Engineer: The target is the endoribonuclease YbeY from Alphaproteobacteria. Its sequence is: MKKTIEATYYSQSKKWPRRLPKIRLIGKKVIRIMKNYFNNNSEFNLNIILSDKKKIKELNKKYKKKYKDTDVLTFVSQISNKYVGKILYCDIFFSIETIESFIKNKNISLYDHFTHLLVHSLLHINGYKHKNLNEFKKMKKQEIKILKQLSIEDPYKIDV

The starting design is an 89-residue minibinder: SDDDELARQVQNLPGNQADPDARLQLVVRNPAGRIVPRIPDEPIPVDEFPALAERVRRELEAEGTPRAERLLAILEALVEAVANVRLVN

The two are predicted to dock like this:
Amino acid sequence: MKKTIEATYYSQSKKWPRRLPKIRLIGKKVIRIMKNYFNNNSEFNLNIILSDKKKIKELNKKYKKKYKDTDVLTFVSQISNKYVGKILYCDIFFSIETIESFIKNKNISLYDHFTHLLVHSLLHINGYKHKNLNEFKKMKKQEIKILKQLSIEDPYKIDV
Amino acid sequence: SDDDELARQVQNLPGNQADPDARLQLVVRNPAGRIVPRIPDEPIPVDEFPALAERVRRELEAEGTPRAERLLAILEALVEAVANVRLVN
Repeated sequence: MKKTIEATYYSQSKKWPRRLPKIRLIGKKVIRIMKNYFNNNSEFNLNIILSDKKKIKELNKKYKKKYKDTDVLTFVSQISNKYVGKILYCDIFFSIETIESFIKNKNISLYDHFTHLLVHSLLHINGYKHKNLNEFKKMKKQEIKILKQLSIEDPYKIDV
Repeated sequence: SDDDELARQVQNLPGNQADPDARLQLVVRNPAGRIVPRIPDEPIPVDEFPALAERVRRELEAEGTPRAERLLAILEALVEAVANVRLVN
């Protein structure tokens, strides 16, 4: 079986190319490192939407949910039948203003925080959760492991 | 077969089913042309997709051919995907 992971990038704010011009390279590297987390029986269409605070507010209103992390929202739908196989459509929305606000009071680079949020979203897409302590510990362990392979310091050890 | 390739030509424009400003472009055709002629060529708002899908469903059911049955199964899968977008965090 062949694994297929397609990523498409959409920019909704001029700040993204100026603040983080290597986003496509970051995405390619993260997906490569995380390849074994993706189910071999499915195609994955990832839409990476480089967005803003206004869009995130609209999405929060539509889904009426309070997020732990308001700088990223991750949505999944799927198609499954005998004619198309199984395809997961994944939308990942990032708010540049919320990310900038988060890092402003912390010793964390934009590159490191964006990469952490992307890893976090891809783990969610692949079934990781953090509704209870055990799930949180498992997901946190995987985030740290993946970020280390990306030469990014453990984000949970960074003092603010 | 050419009929099996129908399923591979669904397109979304920027953002998918989660974005209220997203538009869905549904294209079901083979190289010879459009196979479901009553599906609009231009993208439509995601919120309008259920009504379009219902109209197309009725037309496919009335046609009643094996080709229409395959297209109906694909259409129903798309309707389900649009309806079941979920937040995973």

Where does it sit?

Analyst: Across target strands bearing F75, I79 and D91, a loop bearing Y83, and helices bearing K55 and Y63. Every structure and binding verdict here comes from computation, not experiment.

Engineer: Take P14E+N16L+I74L. In the binder, loop residue P14 has no lasting contact, N16 rests on target D91, and I74, in helix 3, on target Y83.

Analyst: This variant underperforms the starting design in silico. Its position on the target is uncertain, so contacts cannot explain why.

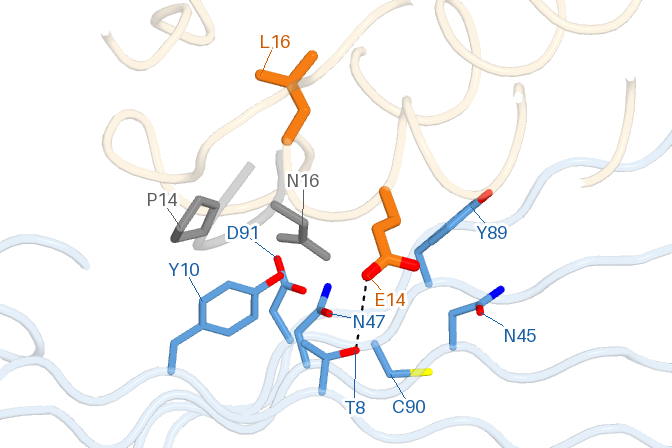
N16L and P14E near target Y10 and D91, with old side chains gray, new ones orange and target residues blue. Here and below, any dashes link polar atoms that lie close in one sampled model; only those that persist from model to model count as bonds in the text.

Engineer: And I74V+N84F+R86K? Besides I74, this changes N84, which grazes target V76 and S77, and R86, which pairs backbones with target V76.

Analyst: It is predicted to destabilize the complex greatly. No reliable arrangement emerges; lysine could make the same backbone bond, so the cause is unclear.

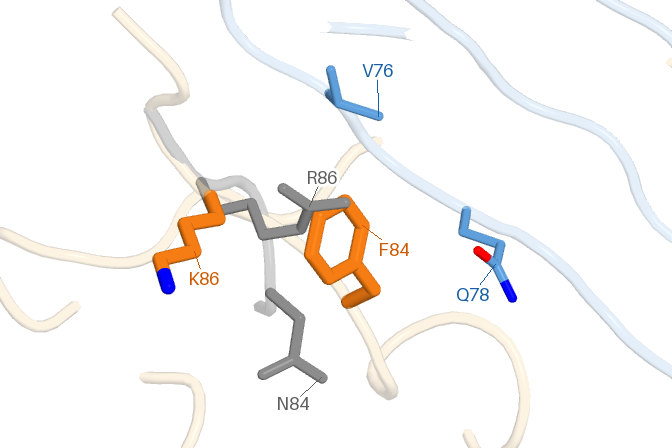
R86K and N84F with target V76 and Q78.

Engineer: P14Y+R86A+L87I revisits two positions and adds tail residue L87, which lies against target K65, L73 and F75.

Analyst: The combination is predicted to be harmful, with no dependable placement. Isoleucine's branching may fit that patch less well, but that substitution isn't isolated.

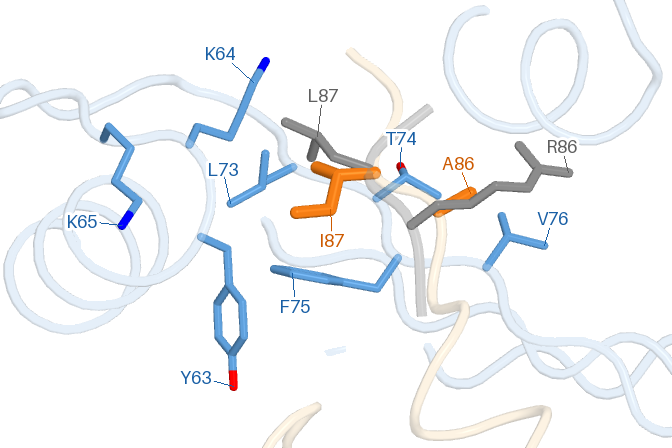
L87I and R86A with target K65, L73, F75 and V76.

Engineer: What about A7I+A18L+L87Q? A7, in helix 1, skims target Y83 and V84. Loop residue A18 contacts target Y63 and F75, and its backbone bonds to target K62.

Analyst: It underperforms in silico and docks ambiguously. Leucine might crowd position 18, or glutamine might be too polar for L87's patch.

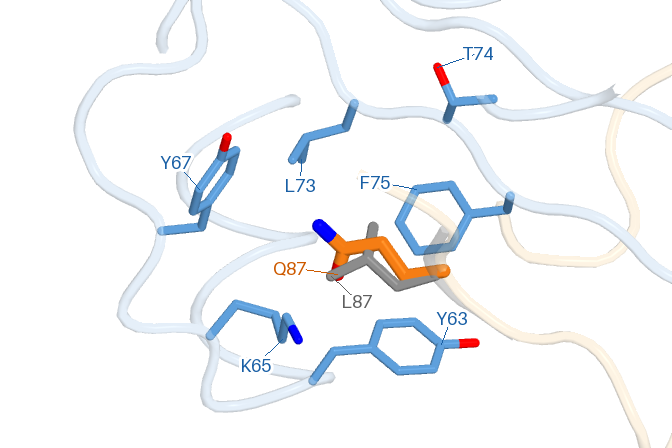
L87Q with target K65, L73 and F75.

Engineer: Next is A7I+A73M+R86M. A73, in helix 3, touches target Y83 and makes a backbone hydrogen bond to target N81.

Analyst: Severe destabilization is predicted, without a trustworthy structure. Methionine may be too large at 73, though every variant replacing R86 also fares poorly.

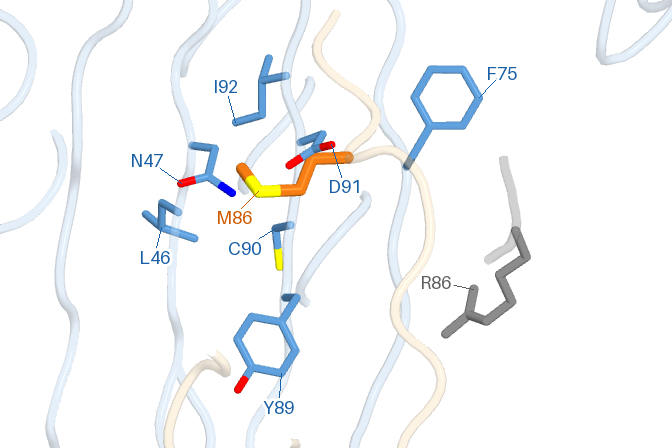
R86M, with the variant laid onto the earlier design's pose, near target F75, Y89 and D91.

Engineer: How about N16I+A18S+E42A? N16 meets target D91, A18 sits by target Y63 and F75, and loop residue E42 has no stable partner.

Analyst: This is predicted to stabilize the complex and becomes the parent sequence, the basis for further variants. I16 packs against target Y10, I49, D91 and F93. S18 hydrogen-bonds to target D91, while A42 stays out of contact. Added hydrophobic packing and a small hydroxyl beside a carboxylate plausibly both help.

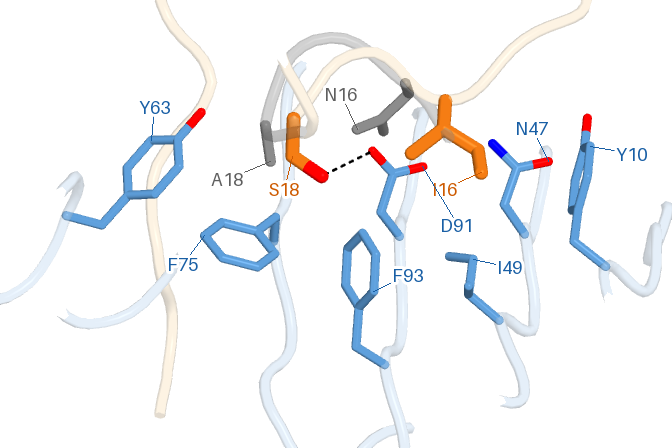
A18S and N16I with target Y10, I49, F75 and D91.

Engineer: Then L13I+Q17S. Both loop residues lean on target Y89, and Q17 also hydrogen-bonds to target S77 and, through backbone, D91.

Analyst: The pair underperforms the parent sequence in silico. I13 only brushes target Y89, S17 loses its contacts, and I16 and S18 lose some packing. The loop probably loosens with less support.

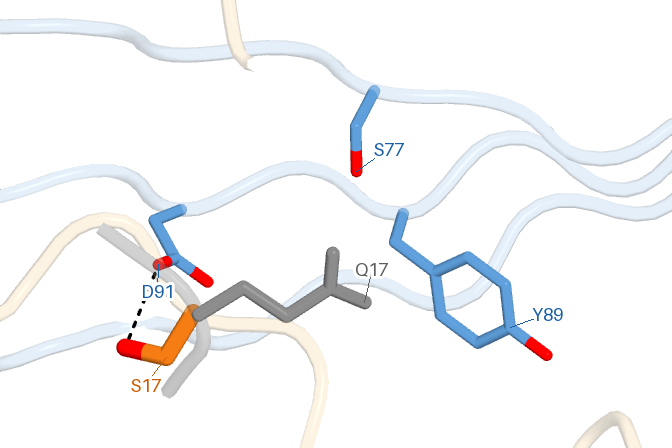
Q17S with target S77, Y89 and D91.

Engineer: Consider A81N+N84T+V85R. A81, in helix 3, has a backbone bond to target S77, N84 is peripheral, and V85 rests on target F75.

Analyst: It is predicted to be very harmful. The binder's location is unresolved, and no single substitution can be blamed.

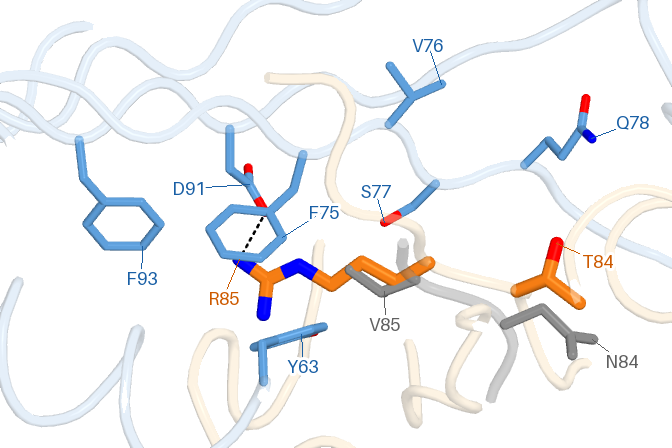
V85R and N84T with target Y63, F75 and S77.

Engineer: What of D19R+L78K+N89Y? D19 forms a salt bridge with target K55, and L78 contacts target I79. Terminal N89 touches target L73 and H124 and bonds to the backbone of target V72 and T74.

Analyst: It underperforms badly in silico, with no credible docking. Reversing the charge beside target K55 is one suspect, and putting lysine against a hydrophobic partner is another.

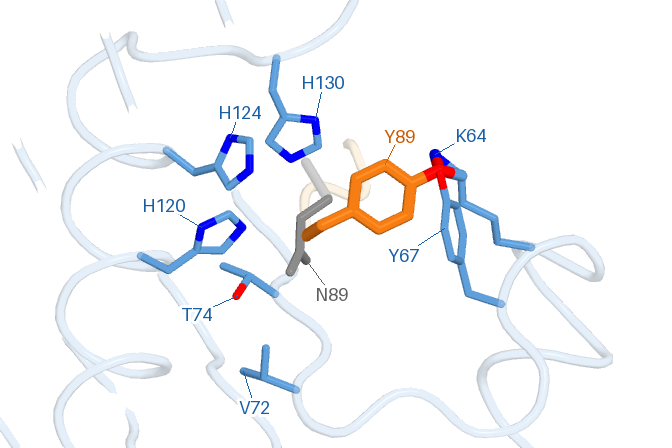
N89Y with target V72, T74 and H124.

Engineer: And V85R+N89D, changing the residues on target F75 and H124?

Analyst: Together they are predicted to destabilize the complex sharply, leaving the geometry uncertain. Aspartate lacks asparagine's side-chain hydrogen-bond donor, which might matter beside the target's backbone.

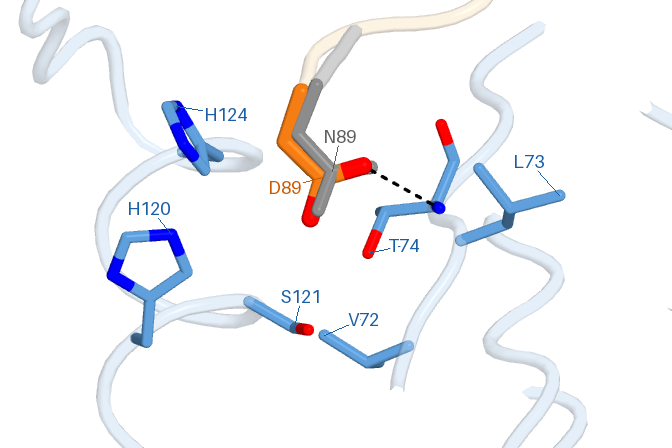
N89D with target V72, T74 and H124.

Engineer: Now Q11V+I16P. Strand residue Q11 contacts target V84 and I87; I16 covers target Y10, I49, D91 and F93.

Analyst: This outperforms in silico and is the new parent sequence. V11 hardly reaches target I87, and P16 keeps only target Y10 and I49, but D19 gains a hydrogen bond to target Q12 and L78 reaches target Y89. Proline may hold the loop in a useful shape, though its contribution isn't separated from valine's.

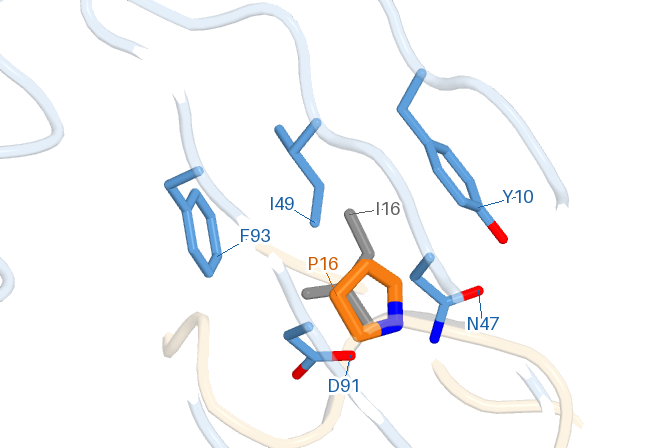
I16P with target Y10, I49 and F93.

Engineer: P16I+Q17P+V85R shifts the proline along, replacing Q17 at target S77, Y89 and D91. V85 currently touches target F75 and S77.

Analyst: The predicted harm is large, and the placement unreliable. Isoleucine already worked at 16, whereas proline at 17 removes a backbone NH and could distort the loop.

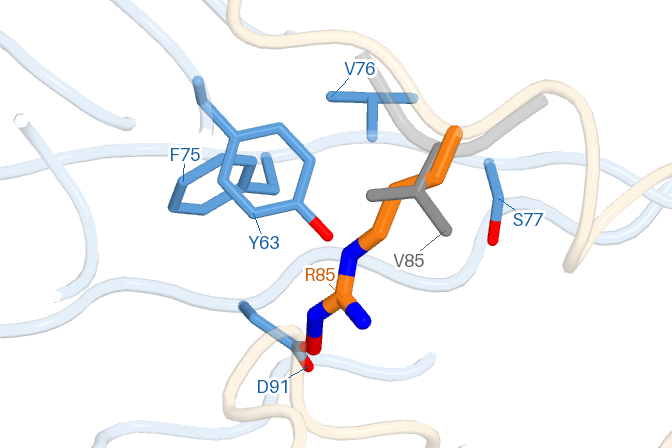
V85R with target Y63, F75 and S77.

Engineer: What about A7L+Q17F? A7 just reaches target Y83, and Q17 has those same partners.

Analyst: It is predicted to be harmless but no gain, so the parent sequence stays. L7 remains marginal. F17 loses the bond to target S77 but keeps the Y89 packing and the backbone bond to D91, suggesting that reach matters more here than the amide.

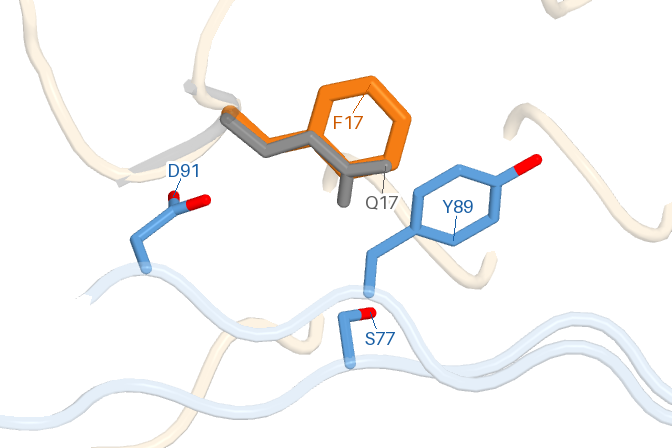
Q17F with target S77, Y89 and D91.

Engineer: Take P16K+R70Y+V88S. P16 sits on target Y10 and I49, and R70, in helix 3, on target Y83. V88 contacts target T74 and V76, pairing backbones with T74.

Analyst: In silico it underperforms by a wide margin. The structure is doubtful, but polar replacements at 16 and 88 could cost hydrophobic packing.

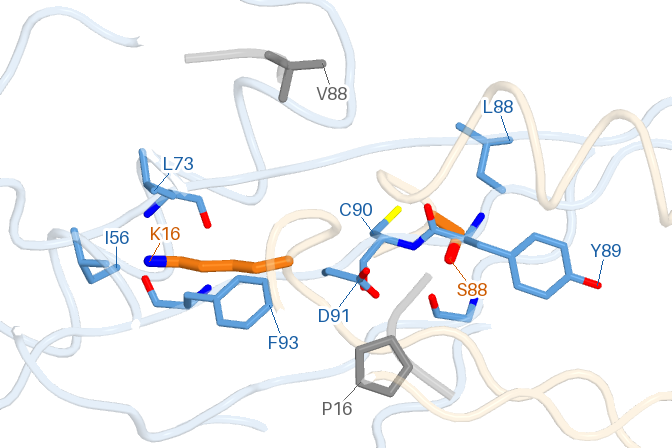
V88S and P16K, with the variant laid onto the earlier design's pose, near target L73, Y89 and D91.

Engineer: And S18H+N84G+N89D? S18 bonds to target K62, Y63 and D91 and abuts F75, N84 grazes target V76, and N89 touches target H124.

Analyst: Strong destabilization is predicted, with no settled binding mode. Histidine may overfill position 18, as leucine may have; glycine could also weaken helix 3.

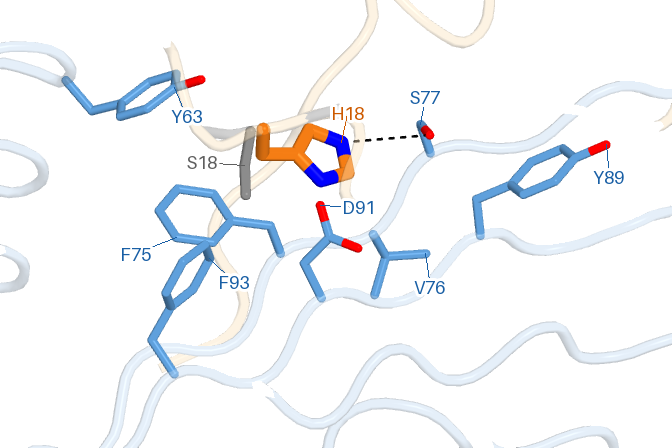
S18H with target Y63, F75 and D91.

Engineer: How does D19L+R70W fare? D19 engages target Q12, K55 and F93, while R70 lies on target Y83.

Analyst: It is predicted to be highly harmful. W70 still meets target Y83, but L19 has no lasting partner, and D21 also loses its salt bridge to target K55. That points to the acidic anchor, although the tryptophan may contribute.

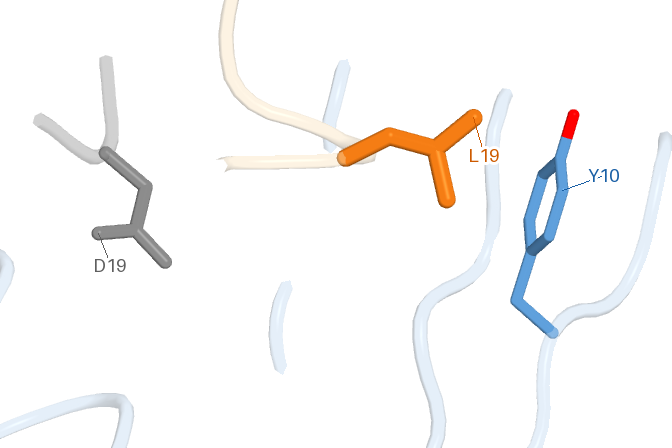
D19L, with the old binder laid onto the new pose, near target Y10.

Engineer: Then N12E+V85R. Strand residue N12 hydrogen-bonds to target Y89, and V85 touches target F75 and S77.

Analyst: This variant is predicted to stabilize the complex and is carried forward. E12 has no steady partner. R85 hydrogen-bonds to target Y63 and rests on S77, despite the nearby positive charge of K62. Binder V10, S18 and P20 gain packing on target V84, F93 and E58, respectively. The earlier V85R losses may therefore reflect accompanying substitutions or a different parent sequence.

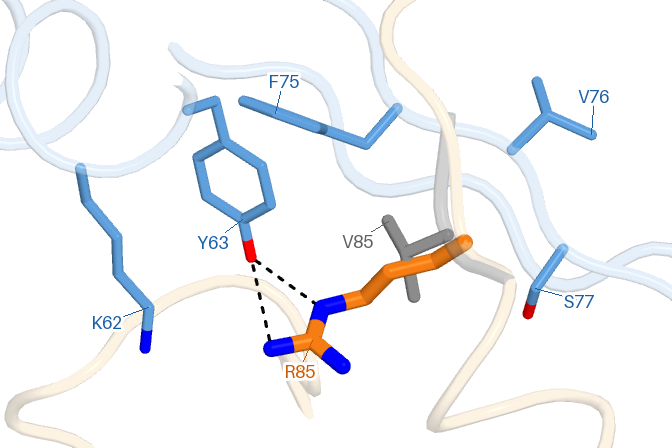
V85R with target K62, Y63 and S77.

Engineer: Which design is best overall?

Analyst: That last one, carrying Q11V+N12E+N16P+A18S+E42A+V85R. It far outperforms the start in silico, with a confidently modelled interface: SDDDELARQVVELPGPQSDPDARLQLVVRNPAGRIVPRIPDAPIPVDEFPALAERVRRELEAEGTPRAERLLAILEALVEAVANRRLVN

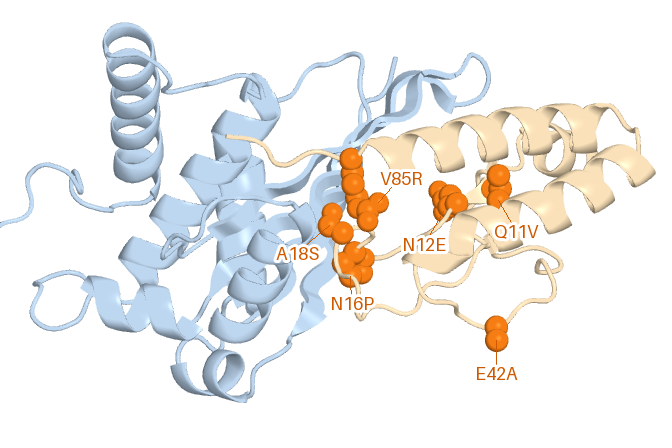
The whole final complex, with the target pale blue, the binder pale orange and side chains that differ from the start as orange spheres.

Engineer: What does this target want from a binder?

Analyst: The predictions favor a closely fitted loop: proline or isoleucine at 16 against target Y10 and I49, glutamine or phenylalanine at 17, serine at 18 bonding to target D91, and aspartates at 19 and 21 facing target K55. Helix 3 offers A73, I74 and A77 to target Y83 and I79. In the tail, R86 and V88 pair backbones with target V76 and T74, hydrophobic L87 covers target L73 and F75, and arginine at 85 can reach target Y63.

They disfavor bulk at 18, serine or proline at 17, losing the acid at 19, polar residues at 87 or 88, and replacing R86 or N89. These warnings are tentative, since every variant combines substitutions.